The target is a CheW-like domain-containing protein from an unclassified member of candidate division NC10, and the sequence used here may be just one domain of it. The site is a largely hydrophobic patch of strands and loops, bordered by a helix near the C-terminus.

Target sequence: MMVAGEETSGAERRAALLRQADEAAQAQEARDGAAIHLLLVALRGEHYGFPLDRVREVVKPAPITPVPSIPEHILGVMNLRGEILPVLDLKRLLGLGAGAADPQGRIVIVKSPGMAVGFLADSVEDAIEVRGTLEPPLATLPERQAQYLQGQVAHADRLVGVLNVEALLHRRE

Starting binder, an 81-residue minibinder: SMTERERELVRAIERQIEEIEELLERGDLSEERRRILERALDQLEDFLRGYRETGNEFYSEELLAIMYYAYQNEIDYVRRQ

Computed backbone of the complex, before any changes:
């Protein structure tokens, strides 16, 4: 930092440097605990997060073309600016049941090798950073839901389920 | 490793690619139809490359089938018109 000529008392400058050193030590401990960057979404009033580096974009729902004989959690395909991609119903996938369409509904487009995939959510809230340890899903969480989570983290006095994108896309037995 | 159903789906997608290439070679397509097929070809080739690079473990059989049906509909649309 080239901060020359600023009028700060020597005591104030020293105190700022000591705070900065303390903050750096705390930041090192937080990095050791891994920062988690998420796109926060809501499903039936509960919070889940997509790893932010897996999110390509968020779009309003567009017409979805049904495909015959597919599982109910797959809504069909959409054409996004000439790109054909499947759209999955995230609530159905996680076993949260069907509900009325949410007027705040959004489709989260996820990066994946060779294909984009969309996930319908009730709403998209915010991009957040959570510092701390990713905890295993609570033992009381239904298996259908737990299988799609990397884990859970606390944020703003709520528990956020961190989604496992590979599990959302992968084959189910 | 791939199931036999997955292998069949991949071979079906490979045949779709060949079919698109044949249609593009005939030269009697409108600009719109040519664009549809060229985009489909790009997407199918990207899809197979991604699928092969992940060791064929990344996508469910359902996603493979959906991509096959979606692109077959595009091919059929072009052929009828």
């Amino acid at each position: 930092m080239m901060v020359a000529g600023e009028e700060t008392s020597g005591a104030e400058r020293r105190a700022a440097l000591l705070r900065q050193a303390d903050e750096a030590a705390q930041a090192q401990e937080a990095r050791d605990g891994a920062a988690i960057h998420l796109l926060l979404v809501a499903l039936r009033g509960e919070h889940y997060g997509f790893p932010l580096d897996r999110v390509r974009e968020v779009v309003k729902p567009a017409p979805i073309t049904p495909v015959p004989s597919i599982p109910e959690h797959i809504l069909g395909v959409m054409n996004l600016r000439g790109e054909i991609l499947p759209v999955l119903d995230l609530k159905r996938l996680l076993g949260l049941g069907a509900g009325a369409a949410d007027p705040q509904g959004r489709i989260v487009i996820v990066k994946s090798p060779g294909m984009a995939v969309g996930f319908l959510a009730d709403s998209v809230e915010d991009a957040i950073e959570v510092r701390g340890t990713l905890e295993p899903p609570l033992a009381t969480l239904p298996e259908r839901q737990a299988q799609y989570l990397q884990g859970q983290v606390a944020h703003a006095d709520r528990l956020v389920g961190v989604l496992n994108v590979e599990a959302l896309l992968h084959r189910r037995e | 490793s791939m199931t036999e159903r997955e292998r069949e789906l991949v071979r079906a997608i490979e045949r779709q690619i060949e079919e698109i290439e044949e249609l593009l070679e005939r030269g009697d397509l409108s600009e719109e139809r040519r664009r549809i097929l060229e985009r489909a070809l790009d997407q199918l080739e990207d899809f197979l490359r991604g699928y092969r690079e992940t060791g064929n473990e990344f996508y469910s059989e359902e996603l493979l089938a959906i991509m096959y049906y979606a692109y077959q509909n595009e091919i059929d649309y072009v052929r009828r018109q």

The binder meets the site with its second and third helices and the loop between them. All structures and binding effects are computed from modelled interfaces, not measured. Each variant is built on the incumbent, the best design so far, and compared with it.

The first mutation is L63I, in the binder's third helix, where leucine rests on target Pro86 and Met115. The variant comes out ahead in the prediction and becomes the incumbent. Ile63 only grazes Met115 and Leu169, so the contacts do not explain the gain.

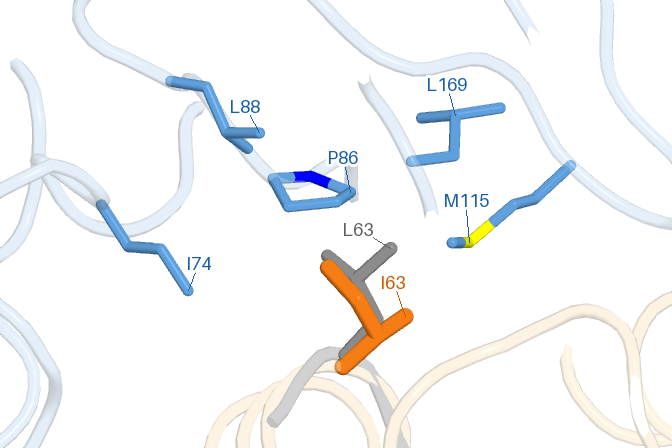
L63I near target Pro86, Met115 and Leu169, with the old side chain gray, the new one orange and target residues blue. The close-ups each come from a single predicted structure, whose polar contacts are dashed; some don't hold up in repeat predictions, and the text doesn't count them.

In the second helix, F47V replaces a phenylalanine that lies against target Met115 and shares a backbone hydrogen bond with Gly114. It underperforms badly in silico. Valine hardly reaches either residue, and binder Gln43 loses its hydrogen bond to the target's Gly82 backbone. The large ring probably holds this helix in position against the target.

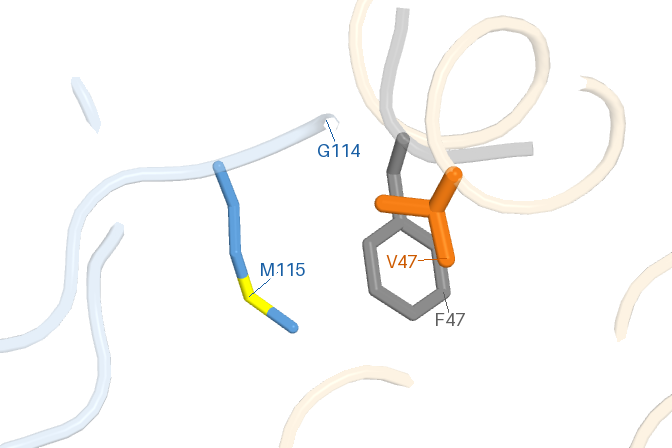
F47V beside target Gly114 and Met115.

F58A removes a loop ring that touches target Pro113, Glu166 and Leu169, at a position whose backbone bonds to His170. This variant outperforms the incumbent in silico and replaces it. Ala58 touches only Pro113, but binder Tyr59 now reaches Leu169 and bonds through its backbone to His170, though it loses its Ser112 bond. Binder Ser60 also pairs backbones with Leu169. Removing bulk apparently lets the loop settle against the target's helix.

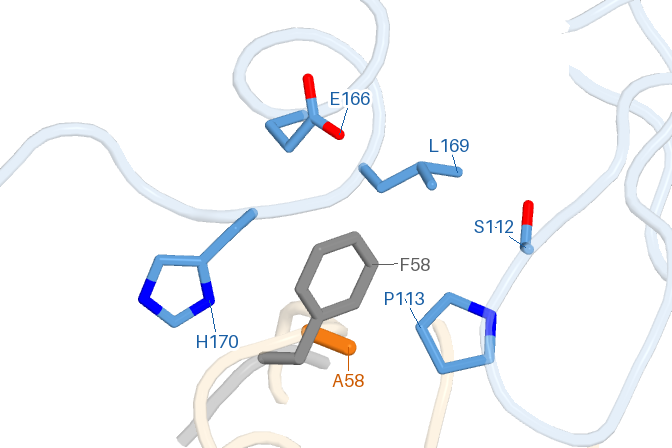
F58A with target Pro113, Glu166, Leu169 and His170.

Binder Ile66 sits against target Val67 and Val77, and I66Q makes it glutamine. The prediction puts the variant far behind. No reliable binding pose emerges, perhaps because a long polar side chain fits poorly among these hydrophobic residues.

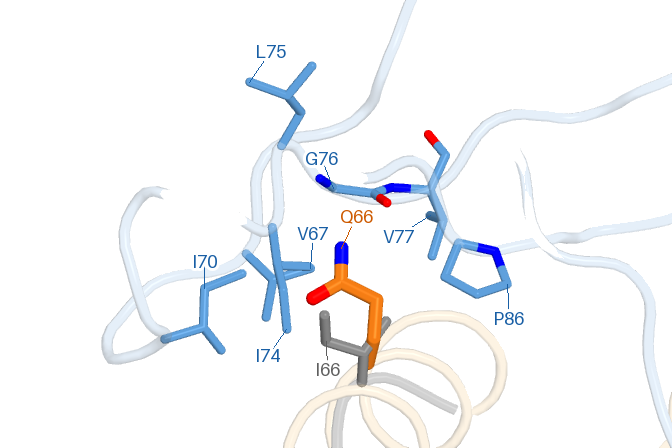
I66Q among target Val67, Ile70, Ile74 and Val77.

E74D shortens a binder glutamate that leans on target Ile84. It too falls far behind in the prediction. Aspartate makes no steady contact, and other links vanish: binder Met67 with Pro86, Ala70 with Val77, and Tyr59 with His170. Its shorter reach and weaker preference for helices may unsettle the third helix.

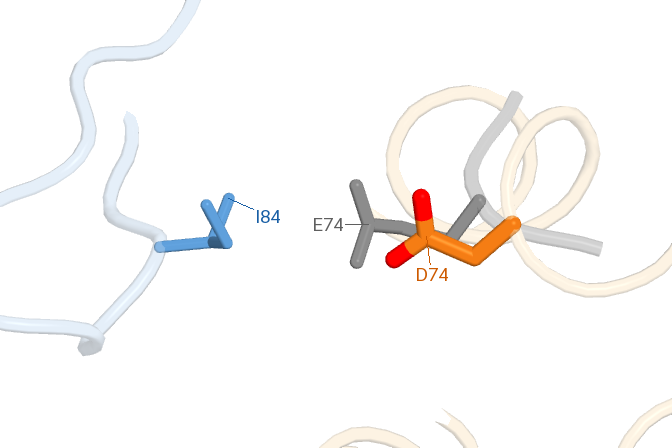
E74D next to target Ile84.

I66T returns to the isoleucine that contacts target Val67 and Val77. The variant comes out ahead in the prediction and is carried forward. Thr66 lies against target Ile74, binder Met67 gains Ile84, and Tyr59 recovers its Ser112 bond. Threonine and glutamine are both polar, so the difference is likely shape: threonine is compact and keeps isoleucine's β-branch.

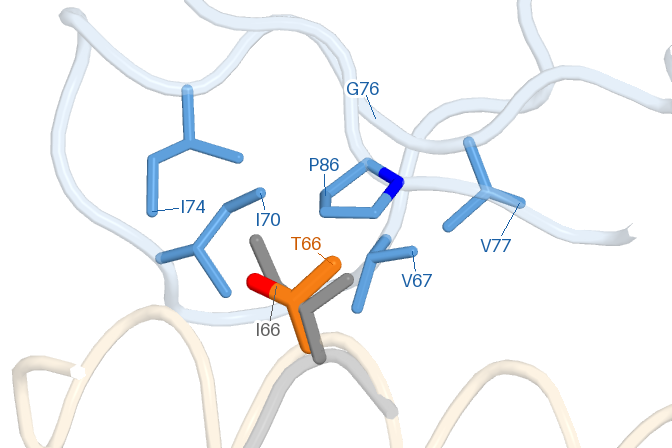
I66T among target Val67, Ile74 and Val77.

Y59V replaces the loop tyrosine, which touches target Ser112, Pro113, Met115 and Leu169 and hydrogen-bonds to Ser112 and the Pro113 backbone. In silico, it underperforms by a wide margin. Valine retains only Met115, and binder Ala58 comes away from Pro113. A small hydrophobic group seems unable to span this pocket, and it has no hydroxyl to offer.

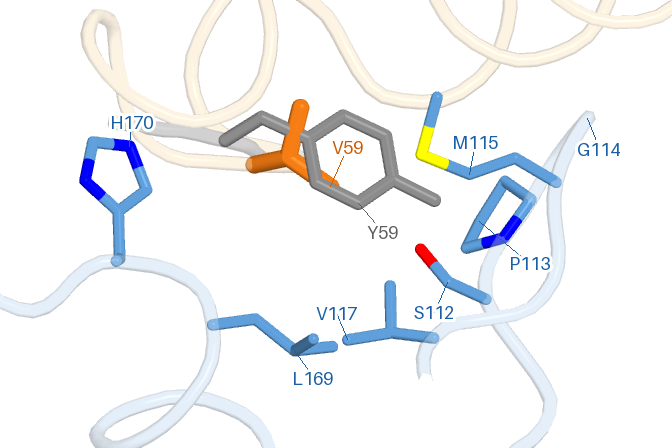
Y59V with target Ser112, Pro113, Met115 and Leu169.

Y59N puts asparagine in place of the same tyrosine, with its ring contacts and its bonds to target Ser112 and Pro113. The result is far behind in the prediction, and the binder cannot be placed with confidence. Hydrogen-bonding ability evidently is not enough without the ring's reach and surface.

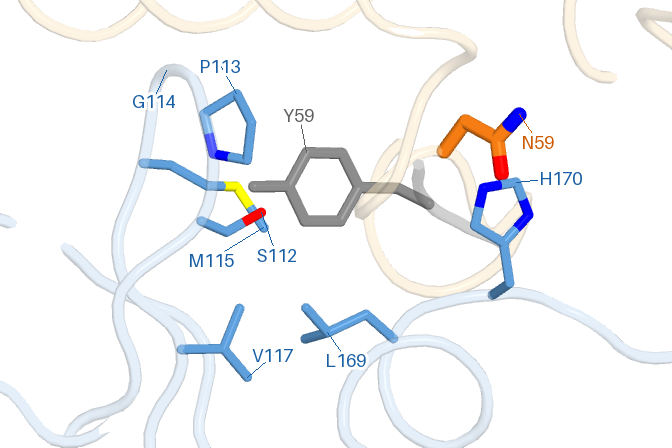
Y59N with target Ser112, Pro113, Met115 and Leu169.

D46R/N56G changes binder Asp46, which just brushes target Gly114, and Asn56, a loop residue with no steady contact. The pair outperforms in silico and joins the incumbent. Arg46 still only brushes Gly114, Gly56 lightly touches His170, and Tyr59 loses its Ser112 bond. The altered charge or a more pliable loop might help, but the contacts show no clear cause and neither mutation is tested alone.

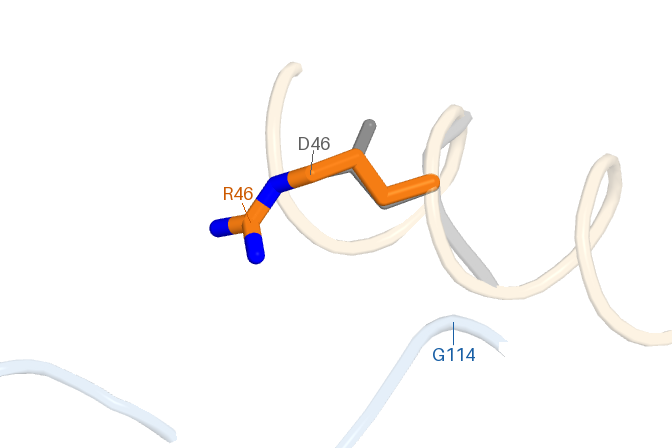
D46R beside target Gly114.

I17V/Y59V combines a mutation at binder Ile17, in the first helix and without steady target contact, with removal of the tyrosine spanning target Ser112, Pro113, Met115 and Leu169. The variant lands far behind in the prediction. Val17 makes no steady contact either, and Val59 keeps only Met115. The earlier result for Y59V alone makes the lost tyrosine the likely cause.

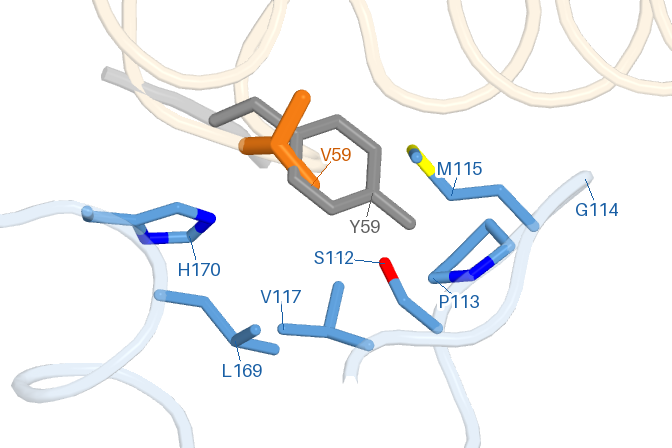
Y59V amid target Ser112, Pro113, Met115 and Leu169.

N73R lengthens a third-helix asparagine that has no steady partner on the target. Predicted binding is about level, and the incumbent stays. Arginine merely skims target Thr65, suggesting a position at the edge of the interface.

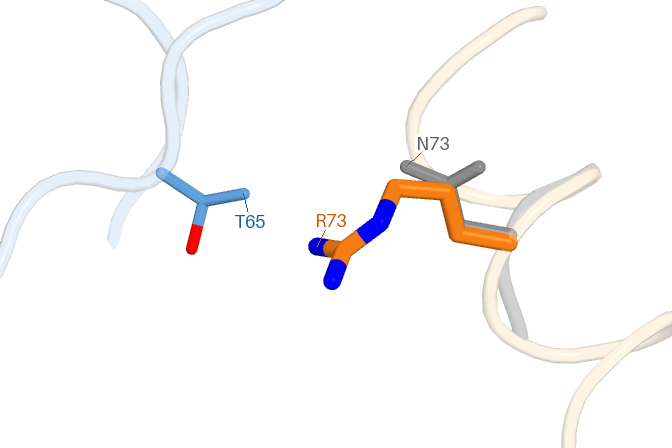
N73R near target Thr65.

Binder Met67 lies across target Ile84, Pro86 and Met115, and M67L swaps it for leucine. The variant roughly ties in silico and is not kept. Leu67 holds only Met115, while binder Ile63 picks up Leu88 and Tyr59 bonds to Ser112, which may offset the loss.

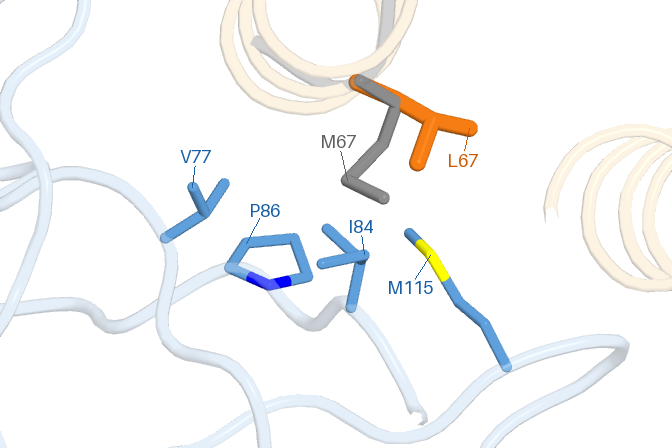
M67L with target Ile84, Pro86 and Met115.

Y59V is now tried alone on the current incumbent, whose tyrosine still covers target Ser112, Pro113, Met115 and Leu169 and bonds to the Pro113 backbone. It comes out behind in the prediction, though less severely than before. Valine again keeps only Met115, and binder Glu57 loses its backbone bond to His170. A new bond from the Ala58 backbone to target Ser112 may soften the loss.

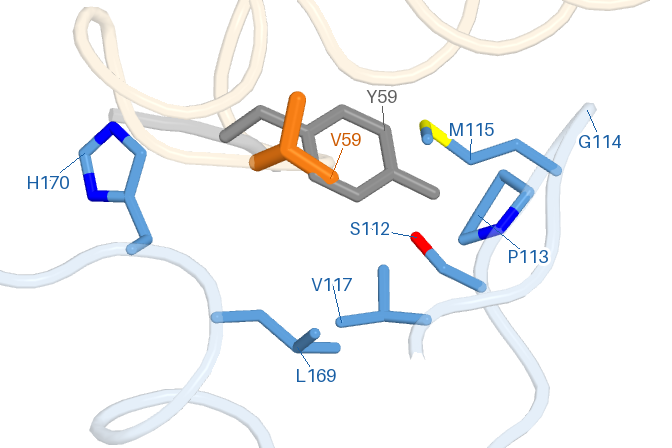
Y59V near target Ser112, Pro113, Met115 and His170.

E57R reverses the charge of a binder loop residue whose backbone hydrogen-bonds to target His170. The prediction is essentially unchanged, so glutamate remains. Arg57 touches His170 only faintly, and neither the charge nor that bond appears decisive here.

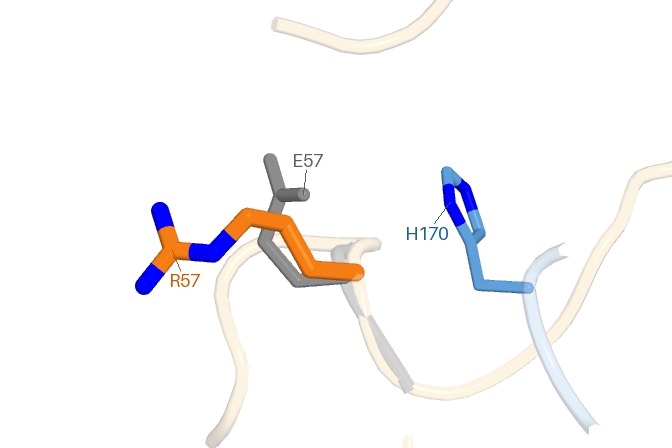
E57R beside target His170.

M67Y places an aromatic ring where methionine contacts target Ile84, Pro86 and Met115. This variant underperforms in silico. Like leucine, tyrosine keeps only Met115, but here binder Gln43 also loses its bond to the Ile84 backbone. The rigid, bulky ring may push the neighbouring helix out of place.

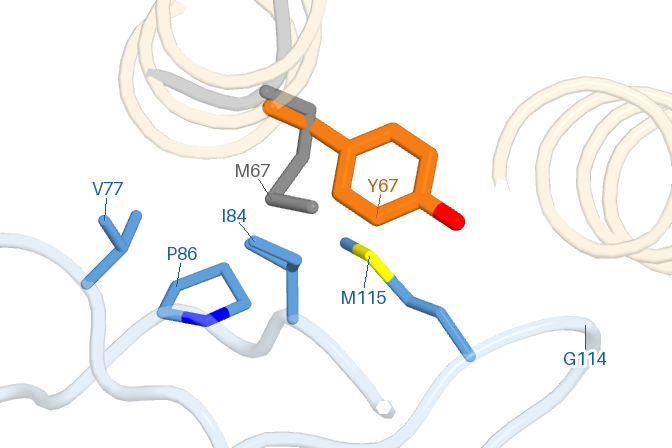
M67Y with target Ile84, Pro86 and Met115.

E74Q removes the charge from binder Glu74, which in this incumbent has no steady target contact. The two designs run about even in the prediction, and the mutation is set aside. Gln74 just reaches target Ile84. Taken with E74D, this suggests that length or helix preference matters more than charge.

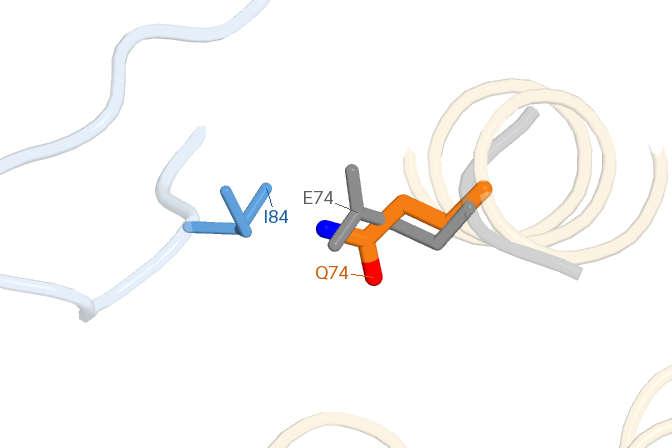
E74Q next to target Ile84.

A58Q enlarges the loop alanine that sits on target Pro113. In the prediction it trails by a large margin. Glutamine still touches Pro113, but binder Gln43 loses its bond to the Gly82 backbone. Since alanine also beats phenylalanine, a larger side chain here probably disturbs how the loop seats.

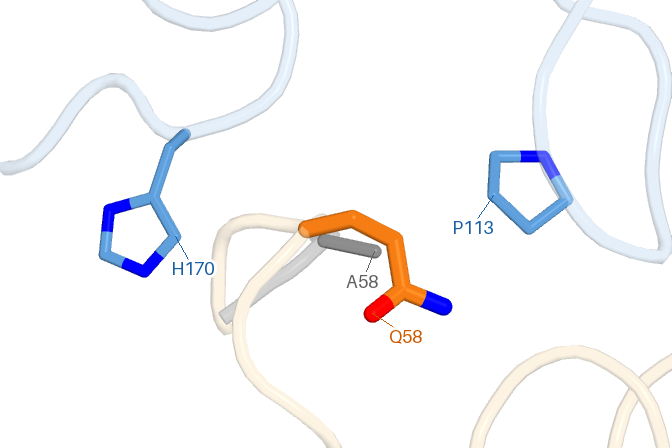
A58Q with target Pro113 and His170.

Y71I replaces a third-helix tyrosine that rests on target Ile84. The variant underperforms the incumbent in silico. Ile71 finds no steady contact, binder Met67 also leaves Ile84, and Gln43 touches Ile84 but loses its Gly82 bond. Isoleucine seems too short to cover the surface that the ring does.

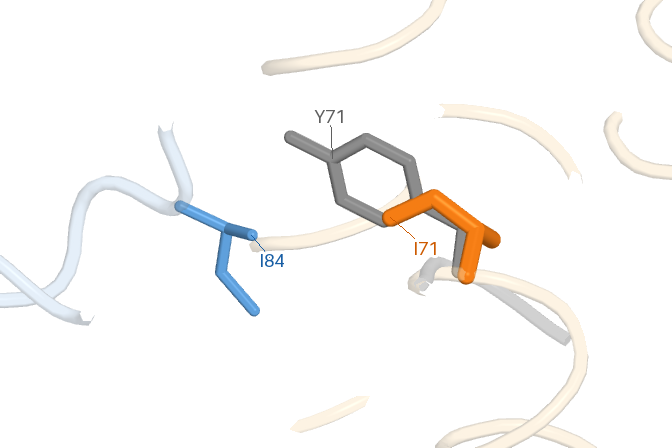
Y71I beside target Ile84.

The best design overall carries D46R/N56G/F58A/L63I/T66 in place of Ile66, the last from I66T. It comes out far ahead of the starting binder in the prediction, with a confidently modelled interface.

Final binder: SMTERERELVRAIERQIEEIEELLERGDLSEERRRILERALDQLERFLRGYRETGGEAYSEEILATMYYAYQNEIDYVRRQ

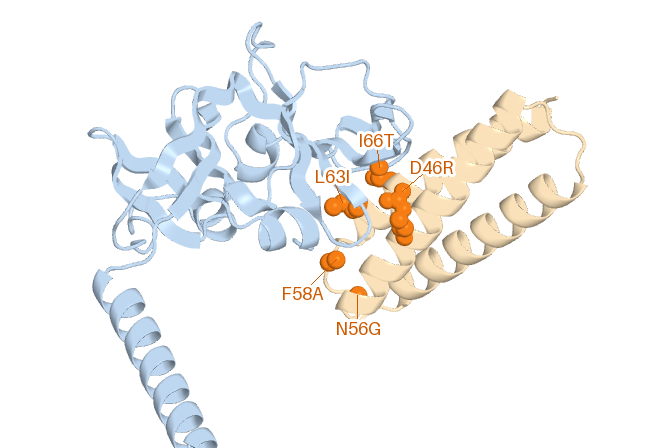
The final complex, with the target pale blue, the binder pale orange and the side chains that differ from the start as orange spheres.

The predictions favor a binder that covers the target's hydrophobic surface with aromatic rings at particular places: Phe47 on Met115, Tyr59 across Ser112, Pro113, Met115 and Leu169, and Tyr71 on Ile84. Along the third helix they favor the β-branched Ile63 by target Leu169 and Thr66 by target Ile74, with methionine or leucine at binder position 67 and glutamate or glutamine at 74. In the loop they favor a small residue at 58, which seems to let the backbone approach target Leu169 and His170. Binder Gln43 adds hydrogen bonds to the Gly82 and Ile84 backbone, Arg46 and Gly56 are supported only as a pair, and positions 57 and 73 tolerate arginine. The changes predicted to weaken binding, and so to avoid, are smaller side chains at 47, 59 or 71, bulk at 58, glutamine at 66, tyrosine at 67 and aspartate at 74.